Side-chain substitutions in an antibody against a bacterial CPCC domain protein

The surface covered by this antibody Fv, on a bacterial cysteine-rich CPCC domain-containing protein, combined hydrophobic side chains on short strands with acidic residues spread over the strands and neighbouring loops and helices. All structures and binding effects described here were computed, and would need confirmation by experiment.

Target sequence: MKYTCPCCGYKTLDDEHLFDICDICFWEDDWGQFLDPRSTGANYVTLIEGQKNYIKFGACEYEMIPHVRKPTHDDVKDENWKPIDVYNAD

Starting antibody: VH: EVQLVQSGAEVKKPGSSVKVSCKASGGNFNIYDYSWVRQAPGQGLEWMGVIIPVYDTTNYAQKFQGRVTITADESTSTAYMELSSLRSEDTAVYYCARQARDHGTLVSWGQGTLVTVSS VL: NFMLTQPHSVSESPGKTVTISCTRSSGSIGDDPIQWYQQRPGSAPTTVIYEGTIRYSGVPDRFSGSIDSSSNSASLTISGLKTEDEADYYCQSLDSSTEKIVFGGGTKLTVL

A model of the two together, with the target as the first chain:
Amino acid sequence: MKYTCPCCGYKTLDDEHLFDICDICFWEDDWGQFLDPRSTGANYVTLIEGQKNYIKFGACEYEMIPHVRKPTHDDVKDENWKPIDVYNAD
Amino acid sequence: EVQLVQSGAEVKKPGSSVKVSCKASGGNFNIYDYSWVRQAPGQGLEWMGVIIPVYDTTNYAQKFQGRVTITADESTSTAYMELSSLRSEDTAVYYCARQARDHGTLVSWGQGTLVTVSS
Amino acid sequence: NFMLTQPHSVSESPGKTVTISCTRSSGSIGDDPIQWYQQRPGSAPTTVIYEGTIRYSGVPDRFSGSIDSSSNSASLTISGLKTEDEADYYCQSLDSSTEKIVFGGGTKLTVL
């Protein structure tokens, strides 16, 4: 059973919120950052920042680009997962 | 749940070496960091070092620099700690632990390996 | 470059509250957040608190962590003490300047 990575939405984690690292985006699943998506912790970026970074360049942090992999047809994206919708008033 | 299973207890003579293994369950062994911590009888926890496979680096406590070697084998999902030039004061339980990238949280601990050094 | 100092032992009765301190010798306690571990006799340590205040998965809410910048210390507080809480407790930090782990000397908690 794989659990959803909160950063990229793929089901890559062996445990839920126990510091497993997603091999697609390299997000480390820190419970504290899940509870408070604007905090830093195991990752040098916030969860909100990591989600934006993944969309932009395929990793939660720029430094991690050499260590990630692209998703394949064998990877399952959680259909209920959505990036955090941070209101960006104009 | 990720588990760390260590090799069995060892009895060693002074001047020899010991190599303790730590096999990780679960996937993606090479993206995690592994620390080694020892505990002499009746004493506290003493950090020995960490291996960081992603960056192909190790970092050792000053006390063990030159005597400790920490390695990892991705093909067997196993980390190793080798301590050389053993003395009686190296008698301890040796733990491996997975080190989170946060502020050094040790999140999964092996069961421990007793190494006894006696003449 | 710094040490973490804990009392050697503390004791308290079941149902009461105990606090275990962890004082950093140099630099700020806030620079390198504190973790706490429990070690029952004959067992490996287990994680209780990380990043000063966050309970690890499965840890009861009667365990809490706090930071006091004025005394340069962290604290582990255990309320509603139970006999199974009798264990050794270690604080720990990662020295960000050296990337080396520092443990406190440990505190033996006796529940009487």

Numbering is sequential along each chain and follows no antibody scheme. Residues marked heavy or light belong to the antibody, and all others to the target.

At the start, target Phe19 lay among heavy Ala100, Asp102 and Val107 and light Tyr50 and Tyr56. Heavy Ile31, Tyr32 and Val54 covered a second patch, formed by target Ile21, Phe26 and His67. Each mutant was made from and compared with the best design so far, called the template.

Under heavy p.Gly104Asp, the predicted affinity rose. Neither residue at this CDR-H3 position held a steady contact with the target, but heavy Arg101 now met target Tyr44, and heavy His103 lay against Ala42 and hydrogen-bonded to Asp30. Replacing a flexible glycine may have settled the loop in a useful shape. This mutant became the template.

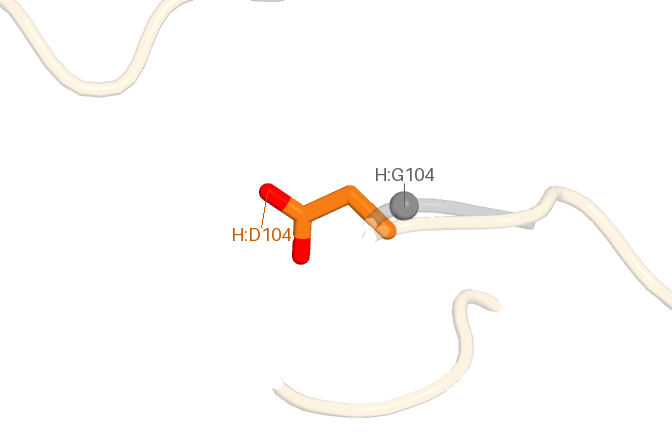
Heavy p.Gly104Asp, with the old side chain gray and the new one orange; target residues, blue in close-ups, are too distant to appear here. Throughout, dashed lines are the polar contacts of just the one model drawn; the text goes by what most predictions agree on, which may be fewer bonds.

Per the model, light p.Ser57Asp probably impaired recognition severely. The CDR-L2 serine had only grazed target His17 and Leu18, and the mutant could not be placed reliably on the target. Repulsion from the acidic stretch of Asp14, Asp15 and Glu16 was a possible cause, though no contacts could confirm it. Serine was kept.

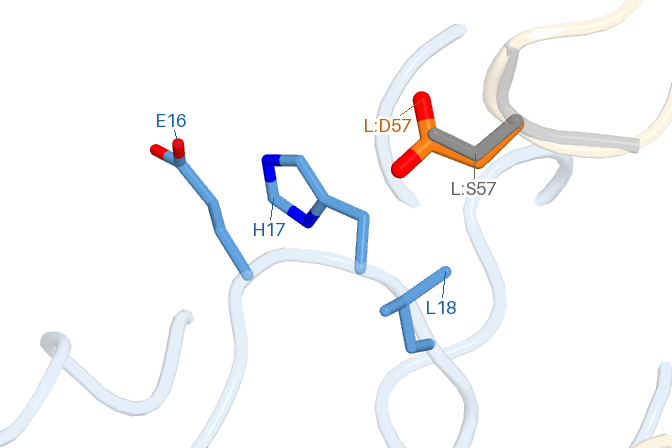
Light p.Ser57Asp overlaid on the template's pose, with target Glu16, His17 and Leu18.

Relative to the template, heavy p.Ala100His was predicted to make a far poorer binder. The alanine, in CDR-H3, had rested its methyl group on target Phe19, whereas histidine yielded no dependable model of the complex. An imidazole ring was probably too large for this space, and the substitution was dropped.

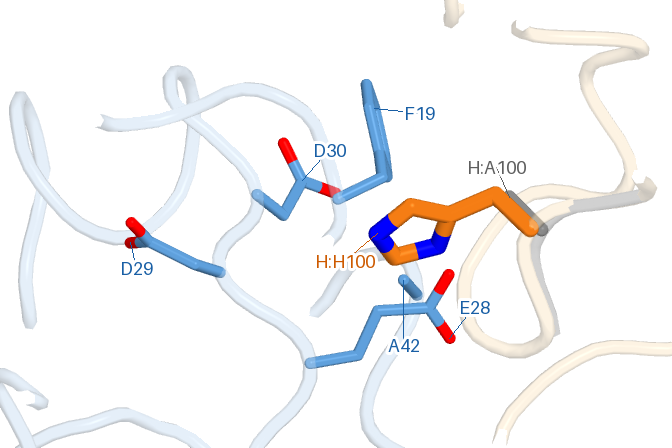
Heavy p.Ala100His overlaid on the template's pose, with target Phe19, Glu28, Asp30 and Ala42.

Heavy p.Ile31Phe, compared with the template, was predicted to enhance affinity. In CDR-H1, phenylalanine kept the isoleucine's contacts with target Ile21 and Phe26 and also reached Asp23 and His67, suggesting that a broad ring covered this patch more fully. Elsewhere, heavy Asn28 lost its hold on Asp23, but heavy Arg98 settled against Phe19, and heavy Arg101 exchanged packing for a salt bridge with Glu28. The mutant became the template.

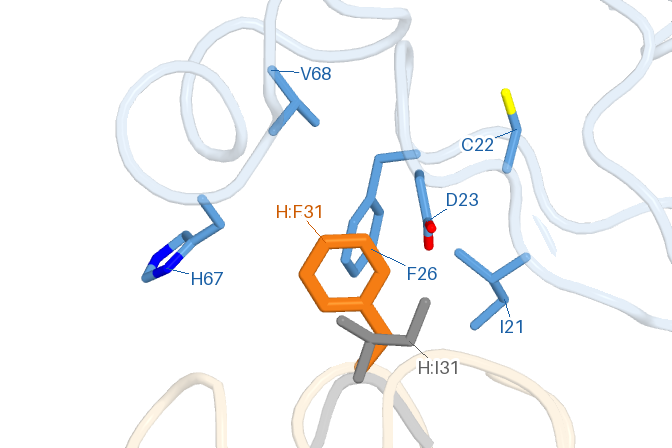
Heavy p.Ile31Phe, with target Ile21, Asp23, Phe26 and His67.

Carrying heavy p.Ala100Glu, the antibody formed a much weaker modelled interaction than the template. The alanine had sat against target Phe19, and with glutamate no trustworthy binding arrangement emerged. The longer side chain presumably crowded the site while bringing negative charge toward Asp20 and Glu28. Alanine stayed.

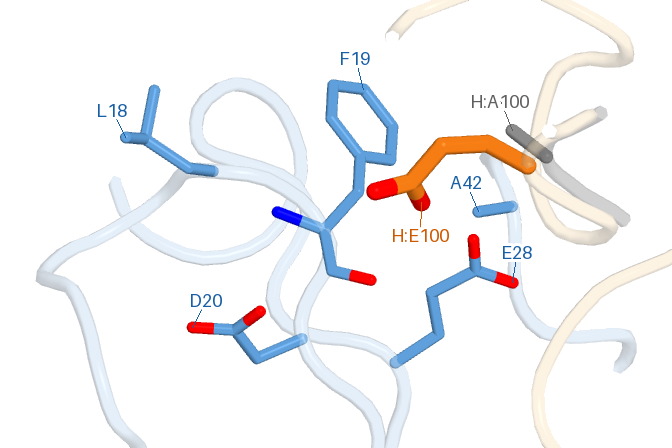
Heavy p.Ala100Glu overlaid on the template's pose, with target Phe19, Asp20, Glu28 and Ala42.

Under light p.Tyr50Ser, the computed affinity fell sharply. This framework tyrosine had lain against target Phe19 and Asp30, hydrogen-bonding to Asp30 and to the backbone of Trp31 and Gly32. Serine scarcely reached Phe19, and heavy His103 also lost its bond to Asp30. A new contact between light Ile54 and Trp31 apparently could not replace the ring and its hydroxyl, so tyrosine was retained.

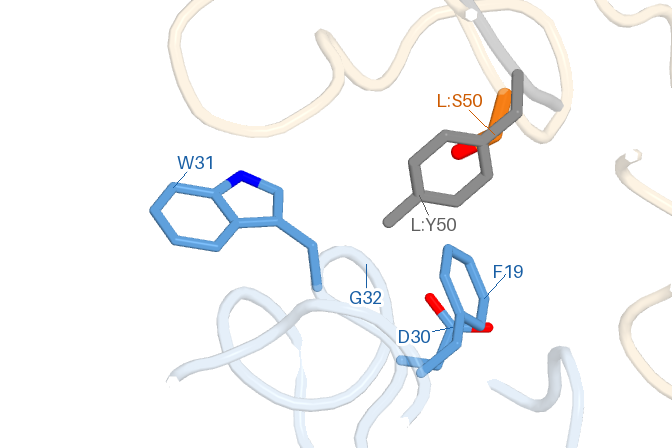
Light p.Tyr50Ser, with target Phe19, Asp30, Trp31 and Gly32.

According to the model, heavy p.Asp102Arg probably enhanced recognition. The CDR-H3 aspartate had contacted target Ala42 and Tyr44. Arginine still met both, lay along Gly41, and hydrogen-bonded to Thr40 and the Gly41 backbone. Among other shifts, heavy Arg98 gained a salt bridge to Glu28, while heavy Tyr55 lost its bond to Glu63. The benefit may have come from closer engagement of the target loop, or from removing a negative charge facing an acidic protein. The substitution was carried forward.

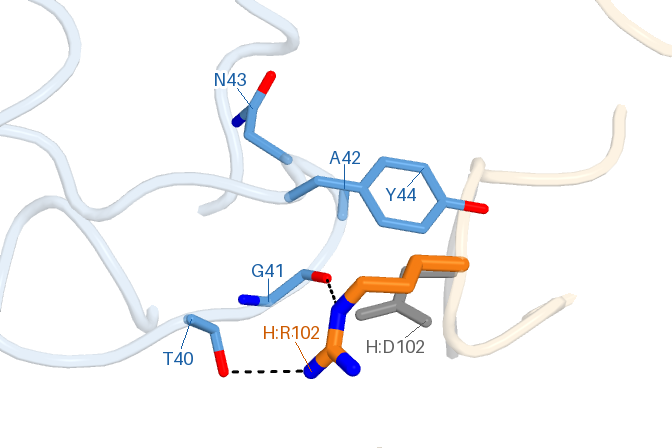
Heavy p.Asp102Arg, with target Thr40, Gly41, Ala42 and Tyr44.

Relative to this template, heavy p.Val54Leu gave a roughly equivalent binder in the prediction. Both CDR-H2 side chains rested on target Phe26 and His67, so the longer leucine found no new partner. Some contacts elsewhere lapsed, including that of heavy Phe31 with Asp23, without evident cost. Valine was kept.

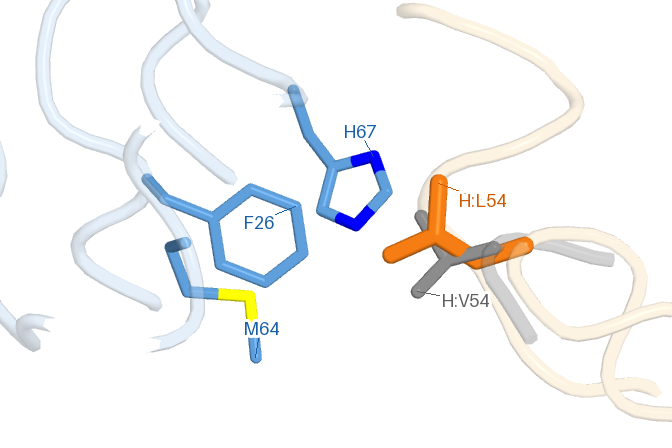
Heavy p.Val54Leu, with target Phe26, Met64 and His67.

Heavy p.Tyr55Trp was predicted to leave affinity near that of the template. The CDR-H2 tyrosine had leaned on Met64 in a target helix, and tryptophan covered Glu63 as well. Extra ring surface against a charged, probably exposed residue seemed to offer little, and the template was unchanged.

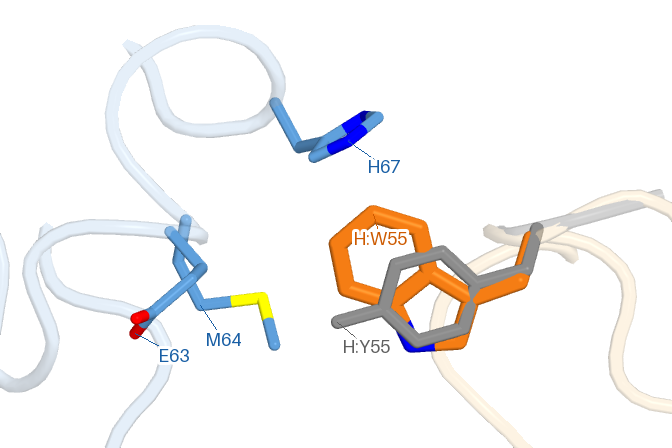
Heavy p.Tyr55Trp, with target Glu63, Met64 and His67.

With heavy p.Arg98Val, the modelled interaction approximately matched that of the template. At the base of CDR-H3, arginine had contacted target Phe19, hydrogen-bonded to its backbone and formed a salt bridge with Glu28. Valine made no lasting contact, so the contacts did not explain the result. Perhaps the arginine's bonds only just repaid the cost of stripping water from its charge. The substitution was not adopted.

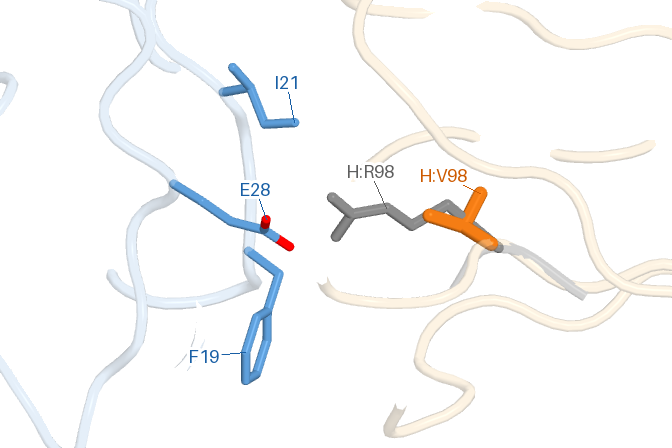
Heavy p.Arg98Val, with target Phe19, Ile21 and Glu28.

Under heavy p.Gly26Lys, the predicted affinity hardly moved. The CDR-H1 glycine had brushed target Asp14, while lysine lay against it and formed a salt bridge with Asp15. Meanwhile, heavy Arg98 left Phe19 and paired with Asp20. These changes may have cancelled out, or a salt bridge at the solvated edge may have been worth little. Glycine remained.

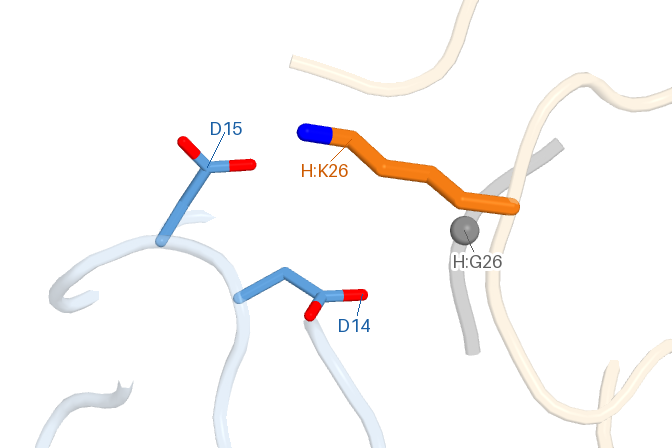
Heavy p.Gly26Lys, with target Asp14 and Asp15.

In the model, light p.Tyr50Lys probably caused a large loss of recognition. Tyrosine had joined target Phe19, Asp30 and the Gly32 backbone, but the position of the lysine mutant on the target was left uncertain. Although lysine complemented Asp30 in charge, its flexible chain was presumably a poor replacement for a flat ring. The mutant was set aside.

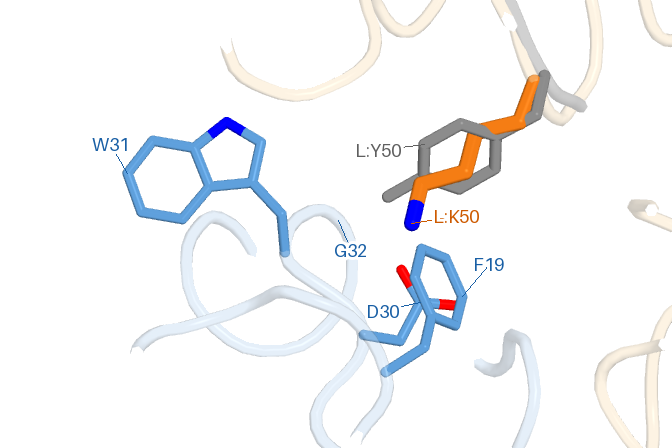
Light p.Tyr50Lys overlaid on the template's pose, with target Phe19, Asp30, Trp31 and Gly32.

Against the template, heavy p.Asn28Gln made a binder of about equal predicted strength. Both amides, in CDR-H1, only skimmed target Asp23. The longer glutamine did not restore the hydrogen bond that asparagine had made in the starting design, and the template stood.

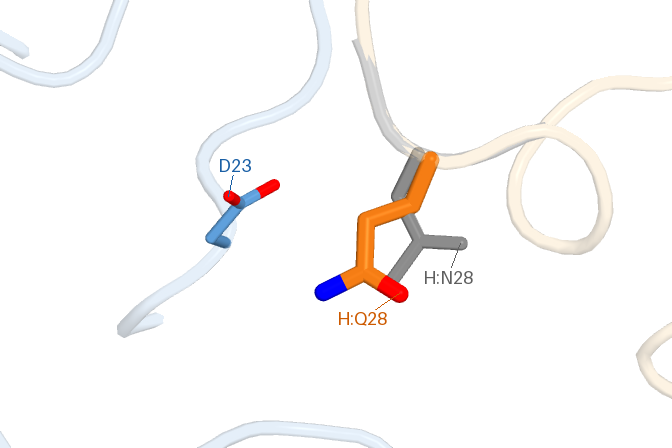
Heavy p.Asn28Gln, with target Asp23.

Heavy p.Tyr32Val, compared with the template, was predicted to reduce affinity. This CDR-H1 tyrosine had lain across target Asp20 and Ile21 and hydrogen-bonded to the Ile21 backbone, whereas valine made only glancing contact with Ile21. Heavy Asn28 regained its bond to Asp23 and contacts at the heavy N terminus shifted, but these apparently did not make up for the lost grip on the strand. Tyrosine was kept.

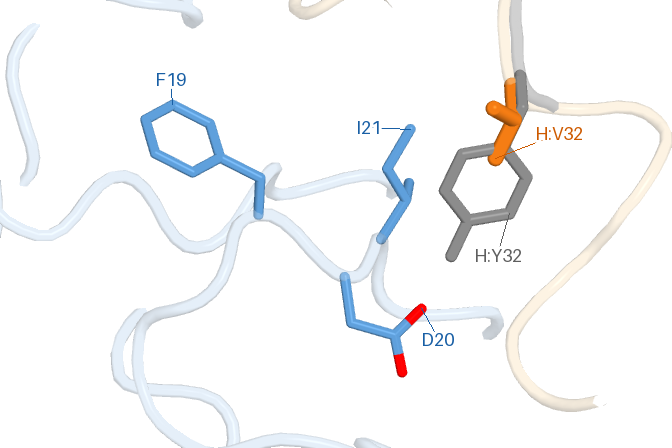
Heavy p.Tyr32Val, with target Phe19, Asp20 and Ile21.

Carrying heavy p.Ala100Glu, now on the template containing heavy Arg102, the antibody had a far weaker computed interaction. This time the complex could be modelled. Glutamate touched target Phe19, as alanine had, and reached Ala42, but its carboxylate lay close to that of Glu28. Heavy His103 also lost its contacts with Phe19 and Asp30. Charge repulsion and a disturbed loop were the likely causes, and alanine again stayed.

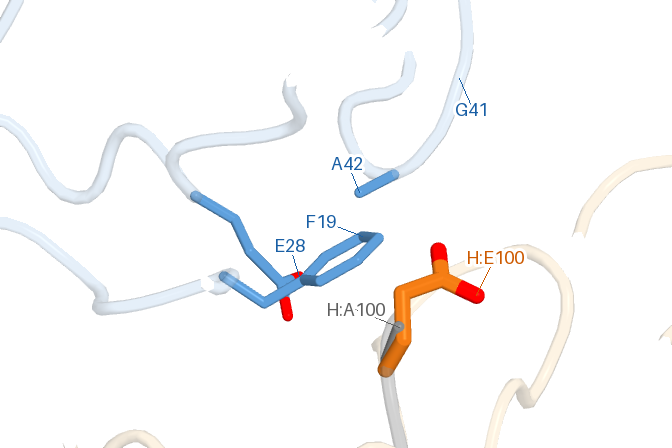
Heavy p.Ala100Glu, with target Phe19, Glu28, Gly41 and Ala42.

Under light p.Ile101Val, the expected affinity stayed about level. Neither side chain at this CDR-L3 position engaged the target steadily, which was consistent with the loss of a methyl group having little effect. Isoleucine was retained.

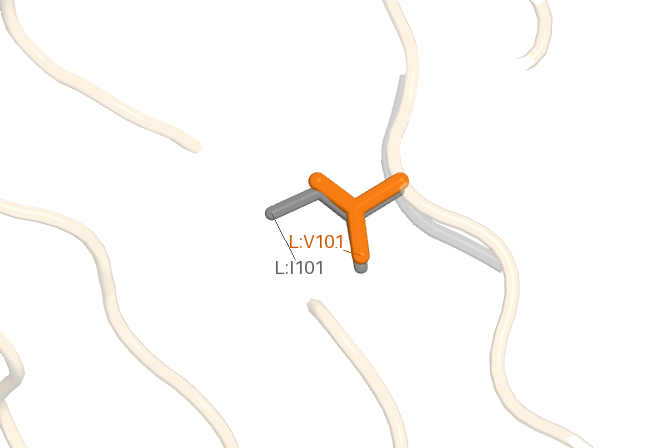
Light p.Ile101Val, with no target residue near enough to be drawn.

Per the model, heavy p.Arg102Asn probably left recognition intact. Asparagine gave up the bond to target Thr40 and the packing against Gly41, but kept the Gly41 backbone bond and the contacts with Ala42 and Tyr44. A positive charge therefore seemed unnecessary here. The earlier gain more likely reflected what arginine and asparagine shared: the backbone bond and the absence of a negative charge. Arginine remained in the template.

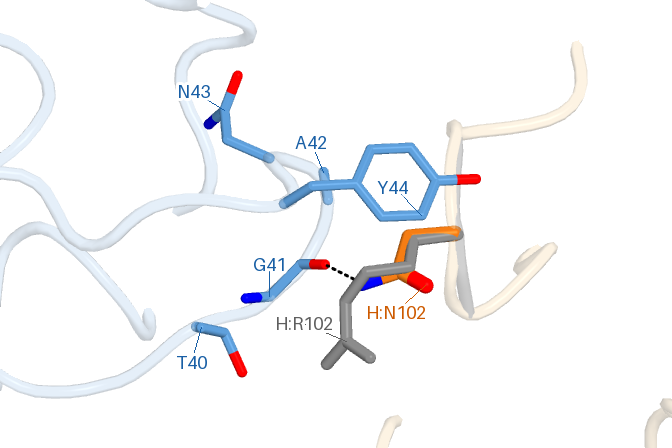
Heavy p.Arg102Asn, with target Thr40, Gly41, Ala42 and Tyr44.

Relative to the template, light p.Tyr50Arg was predicted to make a much poorer binder. Arginine still touched target Phe19 and formed a salt bridge with Asp30, but it lacked the tyrosine's bond to the Gly32 backbone, and light Tyr56 lost contact with Leu18. Together with the serine and lysine mutants, this suggested that the site depended more on a rigid ring and a well-placed hydroxyl than on opposite charge. The substitution was discarded.

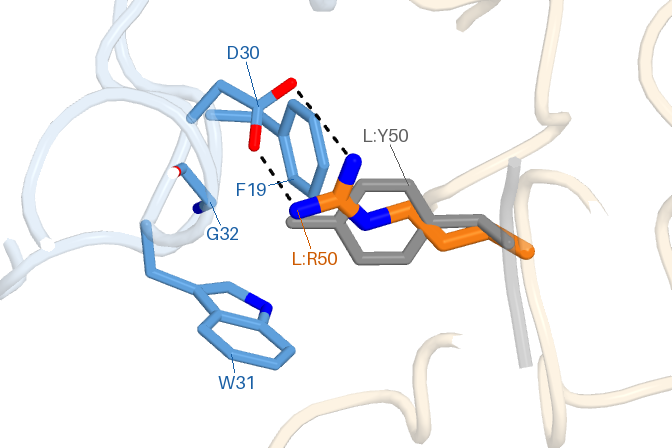
Light p.Tyr50Arg, with target Phe19, Asp30, Trp31 and Gly32.

The best design overall carried heavy p.Ile31Phe, p.Asp102Arg and p.Gly104Asp, with the light chain unchanged. It was predicted to bind far better than the starting antibody, and its interface was modelled with confidence.

Final antibody: VH: EVQLVQSGAEVKKPGSSVKVSCKASGGNFNFYDYSWVRQAPGQGLEWMGVIIPVYDTTNYAQKFQGRVTITADESTSTAYMELSSLRSEDTAVYYCARQARRHDTLVSWGQGTLVTVSS VL: NFMLTQPHSVSESPGKTVTISCTRSSGSIGDDPIQWYQQRPGSAPTTVIYEGTIRYSGVPDRFSGSIDSSSNSASLTISGLKTEDEADYYCQSLDSSTEKIVFGGGTKLTVL

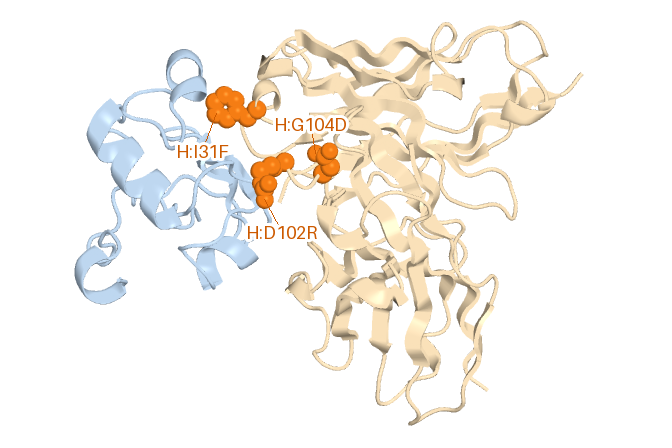
The final complex, with the target pale blue, the antibody pale orange and the side chains that differ from the start as orange spheres.

The predictions favored a binder that closely enclosed target Phe19, with a small alanine at heavy 100 and a tyrosine at light 50 that also bonded to Asp30 and the Gly32 backbone. Over target Ile21 and Phe26 they favored aromatic residues, phenylalanine at heavy 31 and tyrosine at heavy 32. Against the target loop from Thr40 to Tyr44, arginine or asparagine suited heavy 102. Aspartate was preferred to glycine at heavy 104, perhaps because it supported the contacts of heavy Arg101 and His103.

Larger side chains at heavy 28, 54 and 55 and an added salt bridge from heavy 26 brought no clear predicted gain, and heavy Arg98 was replaceable by valine. The changes to avoid, by these predictions, were bulk or negative charge at heavy 100, aspartate at light 57, and loss of the tyrosine at heavy 32 or light 50. At light 50, even a positive charge facing this acidic target was no substitute for the tyrosine.